# Substitutions in a minibinder against a bacterial nucleotidyl transferase domain protein

The binder covered a mixed surface on its target, a bacterial polymerase nucleotidyl transferase domain-containing protein. Strands contributed acidic side chains, helices contributed hydrophobic ones, and the loops around them offered backbone groups for hydrogen bonding.

Target sequence: MANPLLDIPPDHLQIVRYILQKHVPQYEVWAFGSRVKGTTKKYSDLDLCVISDSPLDFSIVGAMADDFSDSDLPWKVDIVDWATTSESFRKIIEHNKVVVQQRQI

Starting binder sequence: QIYPDELTPEEYRAYHLGKLESAVNYFLAYLDMLPPRLKRLFRRLYRRGFLTRFFDRMIEDAFRRYGLPEEKARALRREVRRRLFEIFEGQ

Here is the predicted structure of the unmutated complex.
Amino acid sequence: MANPLLDIPPDHLQIVRYILQKHVPQYEVWAFGSRVKGTTKKYSDLDLCVISDSPLDFSIVGAMADDFSDSDLPWKVDIVDWATTSESFRKIIEHNKVVVQQRQI
Amino acid sequence: QIYPDELTPEEYRAYHLGKLESAVNYFLAYLDMLPPRLKRLFRRLYRRGFLTRFFDRMIEDAFRRYGLPEEKARALRREVRRRLFEIFEGQ
């Protein structure tokens, strides 16, 4: 049974995790938005939030976005940088999140 | 939120406004943190209006696509202009 909190096929989730581990292995990453609810339209975007303490390096964000774009994923992946989110948007993100990558020690 | 596709108009706007504001703030923080040599290059782009147009386009595209309130667009454009001036001329 797929994870009911994150509406992504297992093979696609594997791709997402591989790209995140390649570029931001030290960061916790949350999925949020429509794919967290299990009622996502098939081609809805995946919204990810990297739990950063300071703004992510632009070259890292760019390389990660390129890898997502070049991948076999059939939908867009949007990356949000936690360090630059407003308090009100943080509440929206926190309300319905799934941890897709835990911080490495 | 269980069904993002079925959000109230207010929830839909708040969600997409939050994503837009986060992206704007990220790019502004990136510009503010540039090393001095790159900051001098980007100051020239700023003085020619290129950076302001970049942010204006980003904001306008999001507001058209998601039906965001024009009041919010104007406020965000003002904030961008204030921050760009601080970054490149306010030192």
């Amino acid at each position: 049974m797929a994870n009911p909190l994150l509406d992504i096929p297992p093979d696609h989730l594997q791709i997402v995790r591989y790209i995140l581990q390649k570029h931001v292995p030290q960061y916790e990453v949350w999925a949020f938005g429509s794919r967290v609810k299990g009622t996502t339209k098939k081609y809805s975007d995946l919204d990810l939030c990297v739990i950063s303490d300071s703004p992510l390096d632009f070259s890292i964000v760019g390389a990660m976005a390129d890898d997502f774009s070049d991948s076999d994923l059939p939908w867009k992946v949007d990356i949000v940088d936690w360090a630059t989110t407003s308090e009100s948007f943080r509440k929206i993100i926190e309300h319905n999140k799934v941890v897709v990558q835990q911080r490495q020690i | 939120q269980i069904y993002p596709d079925e959000l109230t108009p207010e929830e839909y706007r708040a969600y997409h406004l939050g994503k837009l504001e986060s992206a704007v703030n990220y790019f502004l923080a990136y510009l503010d943190m540039l090393p001095p040599r790159l900051k001098r290059l980007f100051r020239r782009l700023y003085r020619r209006g290129f950076l302001t147009r970049f942010f204006d386009r980003m904001i306008e595209d999001a507001f058209r696509r998601y039906g965001l309130p024009e009041e919010k667009a104007r406020a965000l454009r003002r904030e961008v202009r204030r921050r760009l001036f601080e970054i490149f001329e306010g030192q």

All structures and binding changes described here were computed predictions, not experimental observations.

The 91-residue binder engaged mainly through its first helix. Its Tyr15 and Lys19 met the region around target Asp47, its Ser22 lay against target Thr84 and Thr85, and its Tyr26, Phe27 and Tyr30 gathered around target Phe58. Each mutant was made from, and compared with, the best design up to that point, called the working design. All substitutions were in the binder.

## 1. Ala14Leu + Lys19Glu

In helix 1, Ala14 grazed target Ile92, while Lys19 formed salt bridges with target Asp47 and Asp78 and lay against Phe89. Together, the substitutions greatly weakened predicted affinity and were dropped. The mutant could not be placed reliably on the target. Repulsion between Glu19 and the aspartates was a likely cause, although the larger Leu14 may have contributed.

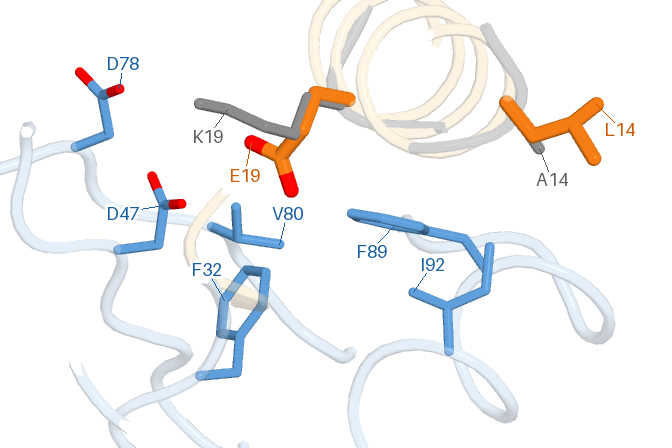
Lys19Glu and Ala14Leu near target Asp47, Asp78 and Ile92, with old side chains in gray, new ones in orange and target residues in blue. Only one of the repeated predictions is pictured each time, with dashes for its possible hydrogen bonds; a bond that most other predictions lack is treated as absent in the text.

## 2. Asp5Asn

Asp5, in the binder's N-terminal loop, rested against target Lys41. Computationally, the binder carrying Asp5Asn bound comparably to the working design, which was retained. The neutral amide made no persistent contact, suggesting that the contact with the lysine had added little.

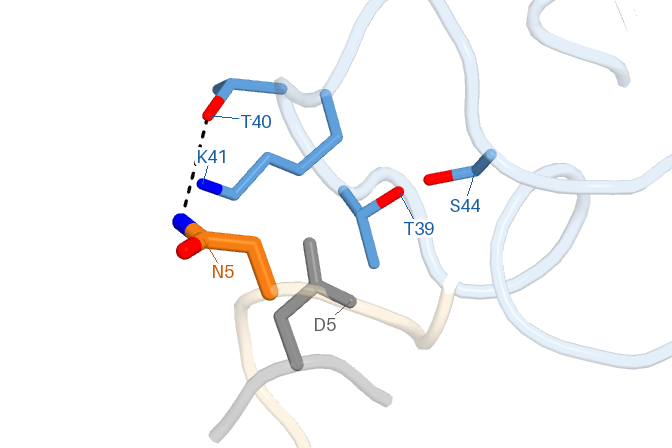
Asp5Asn beside target Thr39, Thr40 and Lys41.

## 3. Tyr3Phe

Tyr3, in the same loop, had no lasting contact with the target. Removing its hydroxyl left predicted binding essentially as it was, and the substitution was not kept. Phe3 also found no stable partner, as expected of a position outside the interface.

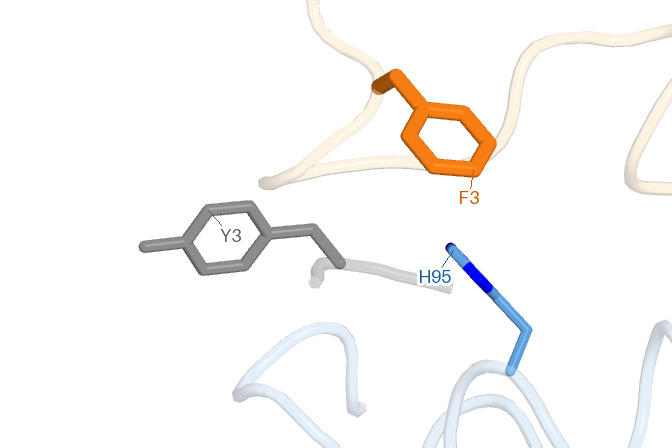
Tyr3Phe and target His95, with the old binder overlaid on the new pose.

## 4. Pro4Thr + Ala29Gly

Loop residue Pro4 brushed target Ser34, and Ala29 in helix 1 sat against target Pro55. The pair weakened predicted affinity and was discarded. No dependable complex emerged. Glycine may have cost both packing and helix stability, and losing proline may have loosened the loop, but these effects were not separated.

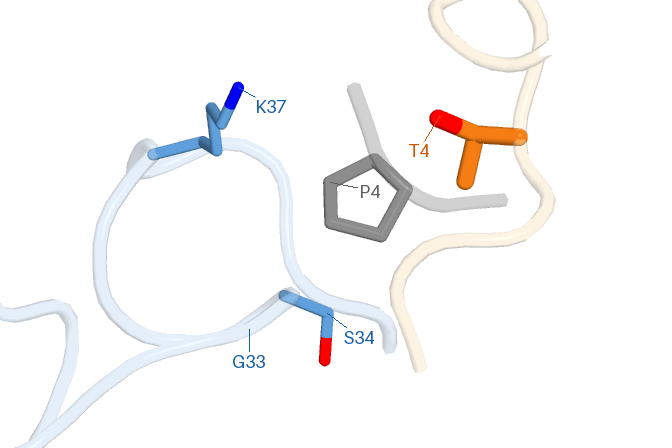
Pro4Thr near target Ser34 and Lys37, overlaid on the earlier pose.

## 5. Gly18Phe

Gly18 in helix 1 made only glancing contact with target Phe89. In the model, the mutant bound less favorably than the working design, so glycine stayed. Its placement was uncertain, but a phenyl ring probably needed more room than was available where the helix passed the target.

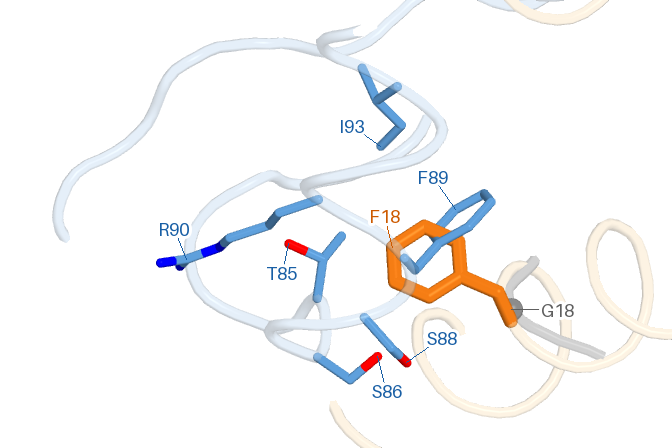
Gly18Phe near target Ser86 and Phe89, overlaid on the earlier pose.

## 6. Tyr30Asn

Tyr30, late in helix 1, leaned on target Phe58. Its replacement greatly boosted predicted binding, and this mutant became the working design.

Asn30 kept the Phe58 contact and hydrogen-bonded to the backbone of target Leu56 and Phe58. Binder Tyr26 lost target Pro55 but gained contact with Val61 and a hydrogen bond to the Asp57 backbone, while binder Tyr15 reached target Ile92. The short amide probably satisfied backbone groups that the long aromatic side chain could not, and may have let the helix settle better.

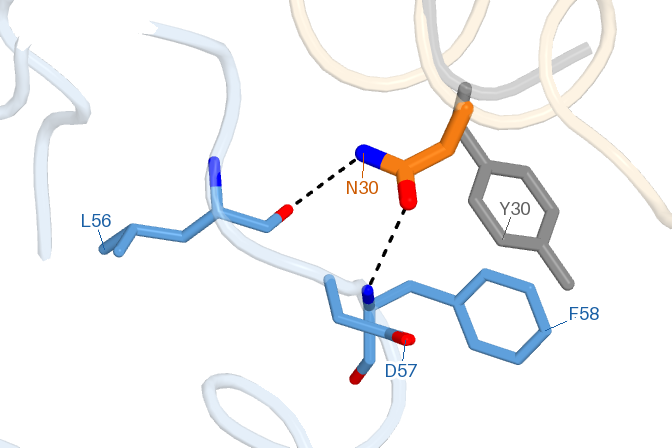
Tyr30Asn beside target Leu56, Asp57 and Phe58.

## 7. Glu6Pro + Leu34Val

Both positions lay in binder loops, where Glu6 skimmed target Thr39 and Leu34 had no regular partner. The pair left predicted affinity about the same and was not adopted. Pro6 lightly touched target Lys37 and Val34 remained unengaged, consistent with both sites being peripheral.

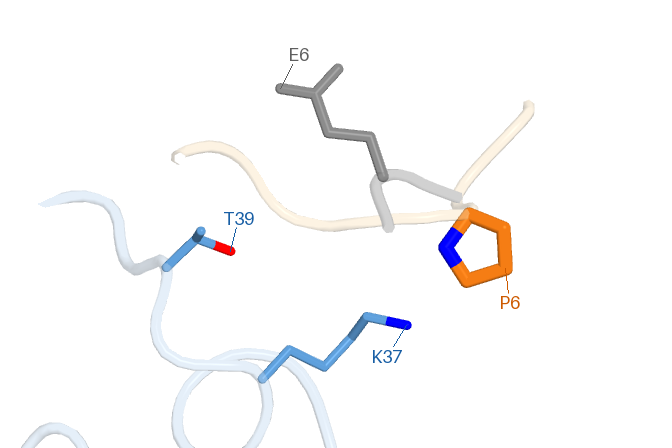
Glu6Pro near target Lys37 and Thr39.

## 8. Lys19Asn + Asn30Tyr

Lys19 paired with target Asp47 and Asp78, and Asn30 bonded to the backbone of target Leu56 and Phe58. Computationally, the mutant bound far less favorably than the working design and was rejected. It had no well-defined bound position. Restoring Tyr30 undid the previous gain, so any further cost of losing the lysine's charge, though chemically plausible, could not be established.

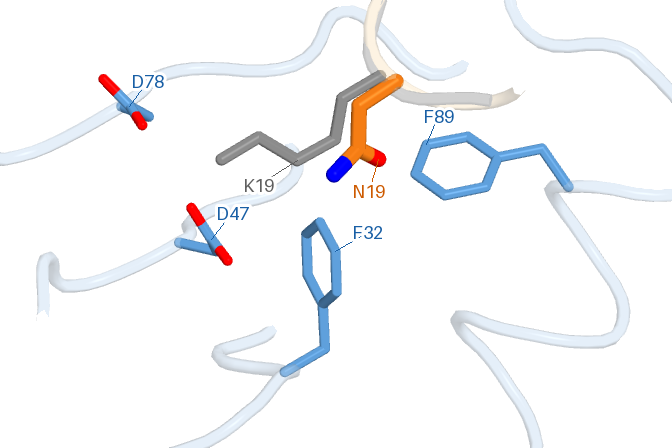
Lys19Asn near target Asp47 and Asp78, overlaid on the earlier pose.

## 9. Gly18Trp + Tyr26Phe

Gly18 lay just within reach of target Phe89. Tyr26 bonded to the target backbone from Leu56 to Phe58 and also contacted Val61, Asp81 and Thr84. The pair sharply reduced predicted binding and was dropped. No reliable pose was obtained. Crowding by tryptophan would fit the Gly18Phe result, but this mutant alone could not exclude a cost from the missing hydroxyl.

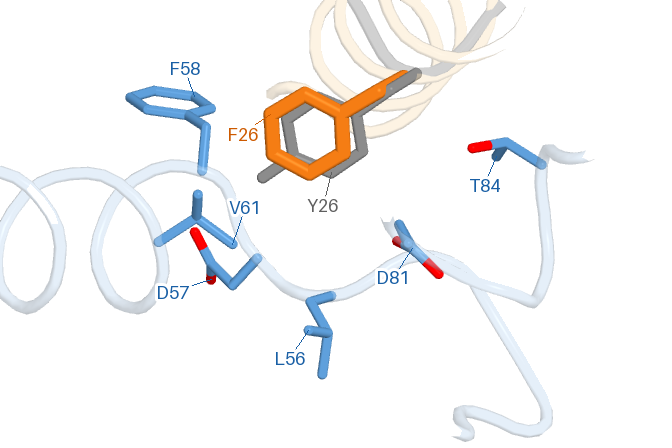
Tyr26Phe near target Leu56, Phe58 and Val61, overlaid on the earlier pose.

## 10. Leu34Ser

Leu34, just beyond helix 1, made no sustained target contact. Serine left predicted affinity roughly unchanged and was not carried forward. Ser34 was likewise unengaged, and a new hydrogen bond between binder Ser22 and target Thr85 brought no evident benefit.

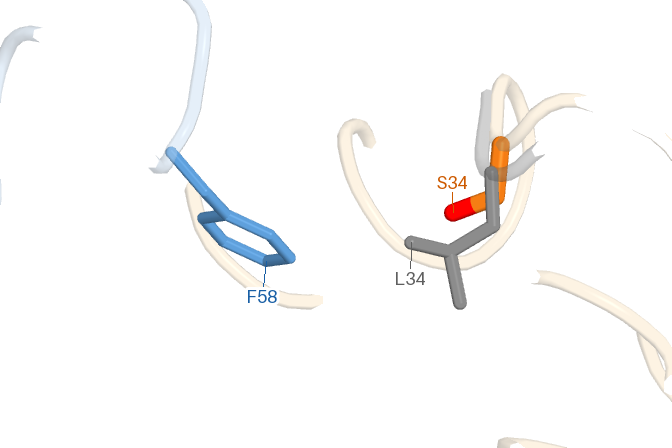
Leu34Ser shown with target Phe58.

## 11. Tyr3Phe + Ser22Glu

Tyr3 now grazed target Thr39, while Ser22, midway along helix 1, sat against target Thr85 and Phe89. The mutant was computed to bind far less favorably than the working design and was set aside. Its pose was unresolved. Because Tyr3Phe alone had been neutral earlier, Glu22 was the likelier cause, perhaps by forcing a long, acidic side chain into a tight site near target Asp81.

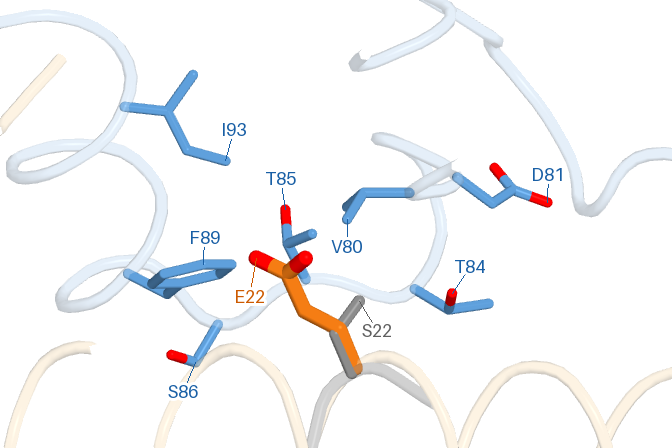
Ser22Glu among target Asp81, Thr85 and Phe89, overlaid on the earlier pose.

## 12. Glu6Gly + Tyr15Leu

Glu6 made marginal contact with target Thr39. Tyr15 in helix 1 lay against target Phe32, Gly33 and Ile92 and hydrogen-bonded to Asp47. The pair boosted predicted binding, and both substitutions entered the working design. Gly6 had no persistent partner, and Leu15 retained only target Phe32. These reduced contacts did not explain the gain, which could not be assigned to either substitution.

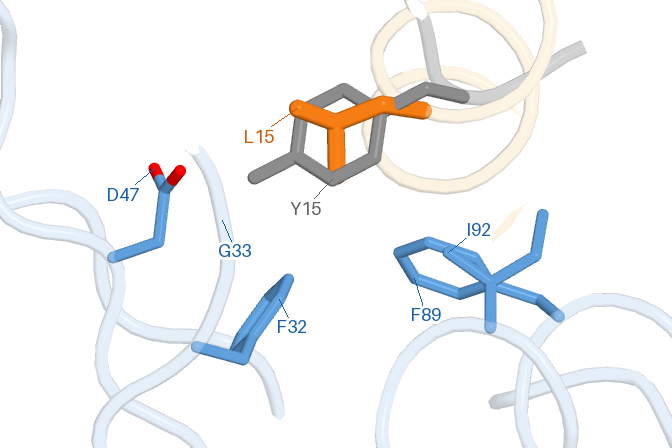
Tyr15Leu near target Phe32, Gly33, Asp47 and Ile92.

## 13. Tyr26Phe

Tyr26 still bonded to the backbone of target Leu56, Asp57 and Phe58. On its own, Tyr26Phe improved predicted affinity and was kept. Phe26 lost those hydrogen bonds but stayed nestled among target Leu56, Phe58, Val61, Asp81 and Thr84. The bonds may not have repaid the cost of removing the hydroxyl from water in this partly hydrophobic site. The result also pointed to Gly18Trp as the liability in mutant 9, although the background differed.

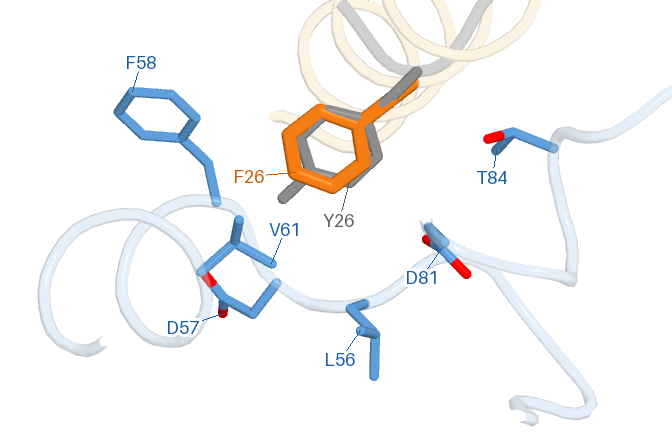
Tyr26Phe among target Leu56, Phe58, Val61, Asp81 and Thr84.

## 14. Ser22Ala

Ser22 made a backbone hydrogen bond with target Thr84 and touched Thr85. In the model, the alanine mutant bound comparably to the working design, and serine was retained. Ala22 preserved both interactions and added contact with target Phe89, suggesting that small size mattered more here than the hydroxyl.

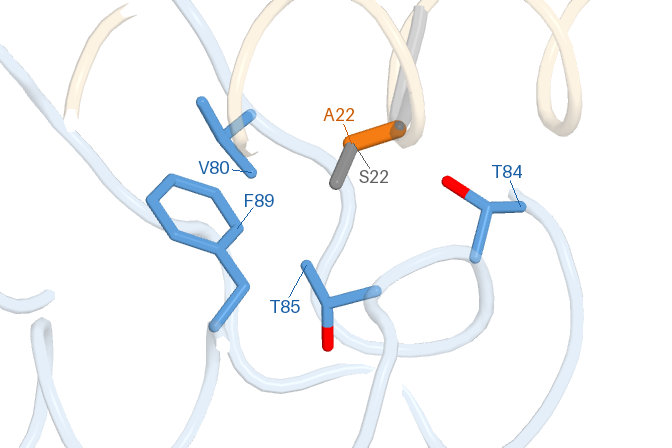
Ser22Ala beside target Thr84, Thr85 and Phe89.

## 15. Leu15Tyr + Leu17Phe

In helix 1, Leu15 contacted target Phe32, whereas Leu17 had no stable target partner. The pair strengthened predicted binding and was carried forward.

Tyr15 lay against target Phe32, Gly33 and Phe89 and regained its hydrogen bond to Asp47, while Phe17 stayed off the interface. Binder Ser22 gained a hydrogen bond to target Thr85, and binder Glu11 lost a salt bridge to target Lys37. Tyrosine's broader contacts may have helped, but the opposite exchange had also accompanied a gain in mutant 12, so neither substitution could be credited alone.

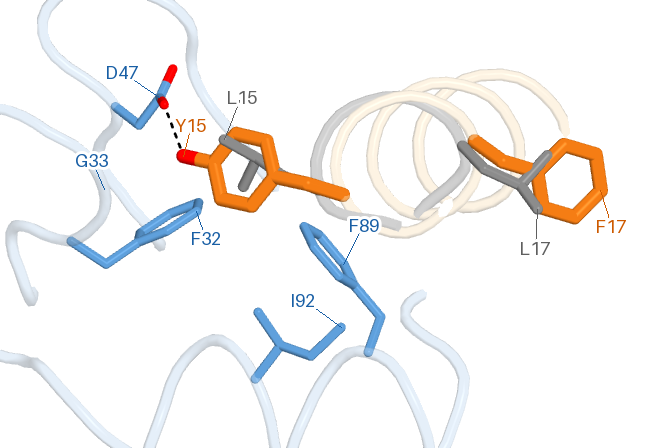
Leu15Tyr and Leu17Phe with target Phe32, Gly33, Asp47 and Phe89.

## 16. Pro4Arg

Pro4 lightly touched target Thr39 and Lys41. Arginine left predicted affinity much as it was and was not adopted. Arg4 formed no lasting contact, and binder Asp5 lost its contact with target Ser34, again suggesting that this loop's contacts contributed little.

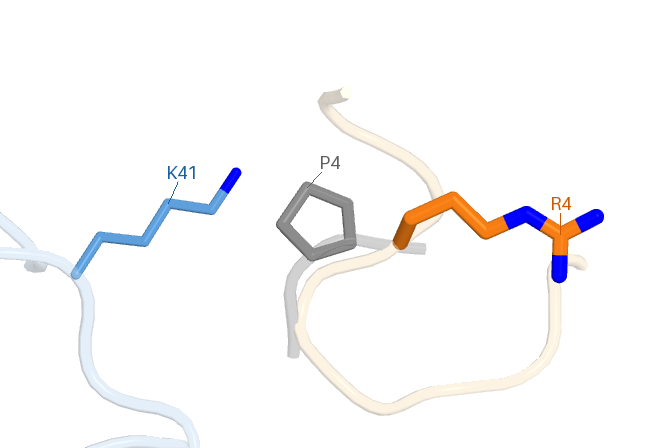
Pro4Arg near target Lys41.

## 17. Ala29Lys

The methyl group of Ala29 rested against target Pro55. Computationally, the lysine mutant bound far less favorably than the working design and was rejected. Lys29 still touched Pro55, so the contacts did not account for the loss. A long, charged side chain may have been costly to accommodate at a small nonpolar contact.

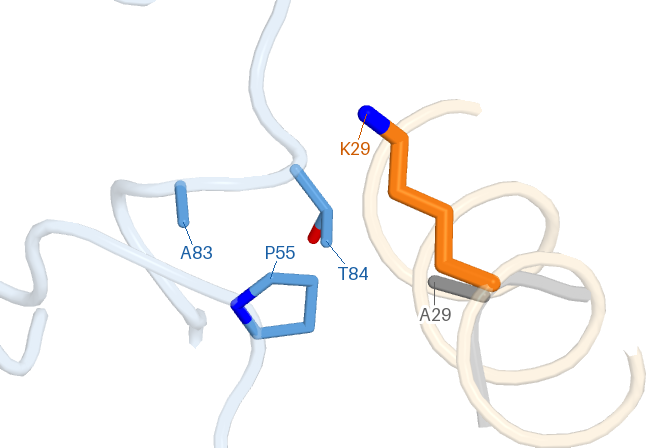
Ala29Lys beside target Pro55, Ala83 and Thr84.

## 18. Asp5Gly + Ser22Gln

Asp5 touched target Ser34 and made a backbone hydrogen bond with Thr39, while Ser22 bonded to target Thr84 and Thr85. The pair reduced predicted binding and was dropped.

Gly5 kept only the backbone bond. Gln22 spread across target Val80, Asp81, Thr84 and Thr85 and hydrogen-bonded to Thr84, but binder Tyr15 and Lys19 lost packing against target Phe89 and Asp47, respectively. Glutamine may have nudged the helix outward, although an effect of Gly5 was not excluded.

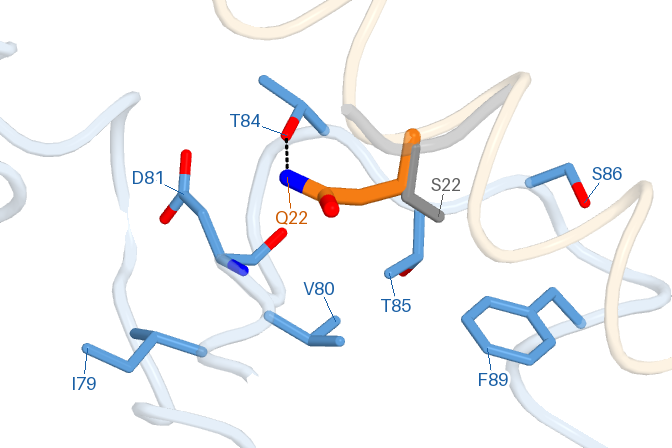
Ser22Gln among target Val80, Asp81, Thr84 and Thr85.

## 19. Asn25Gln

Asn25 in helix 1 only just reached target Thr84. Lengthening the amide left predicted affinity about the same, and asparagine stayed. Gln25 made fuller contact with Thr84, apparently too peripheral to matter.

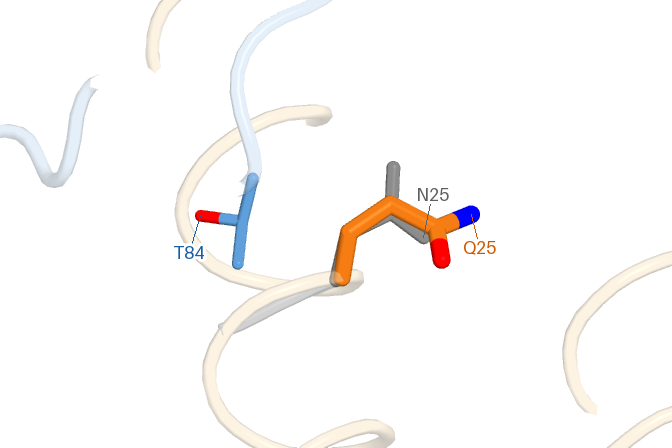
Asn25Gln beside target Thr84.

## The best design and the target's preferences

Mutant 15 was the best design overall. It differed from the start by Glu6Gly + Leu17Phe + Tyr26Phe + Tyr30Asn, had a confidently modelled interface and was predicted to bind far better.

Final binder sequence: QIYPDGLTPEEYRAYHFGKLESAVNFFLANLDMLPPRLKRLFRRLYRRGFLTRFFDRMIEDAFRRYGLPEEKARALRREVRRRLFEIFEGQ

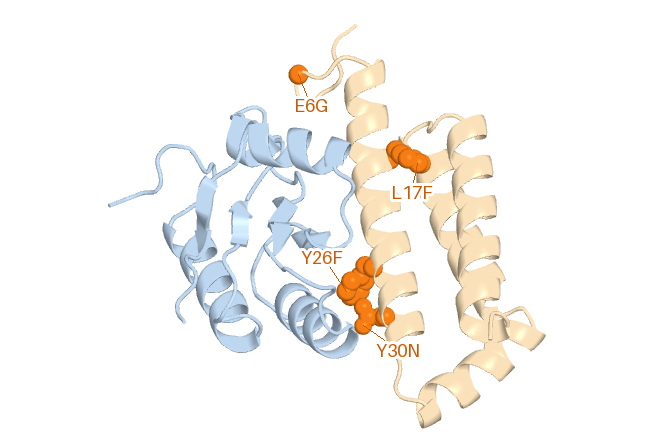
The final complex, with the target in pale blue, the binder in pale orange and side chains that differ from the start as orange spheres.

The predictions favored an interface carried by one face of helix 1. The clearest preferences were for asparagine at binder position 30, bonding to the backbone of target Leu56 and Phe58, and for phenylalanine over tyrosine at 26, beside target Phe58 and Val61. Binder Phe27 and Met33 completed this patch against target Phe58 and Pro55, respectively, but were never varied.

Near the target's Asp47 and Asp78, the favored designs kept a positively charged Lys19, although it was only ever replaced alongside another substitution. Position 15 covered target Phe32 with either tyrosine or leucine, and their order of merit remained unresolved.

Between these larger residues, the predictions favored small ones: glycine at 18, serine or alanine at 22, and alanine at 29. Changes confined to the binder's loops made little difference. The disfavored mutants were those that included an aromatic ring at 18, glutamate or asparagine at 19, glutamate or glutamine at 22, or lysine or glycine at 29, with Gly18Phe and Ala29Lys each sufficient alone to weaken predicted binding.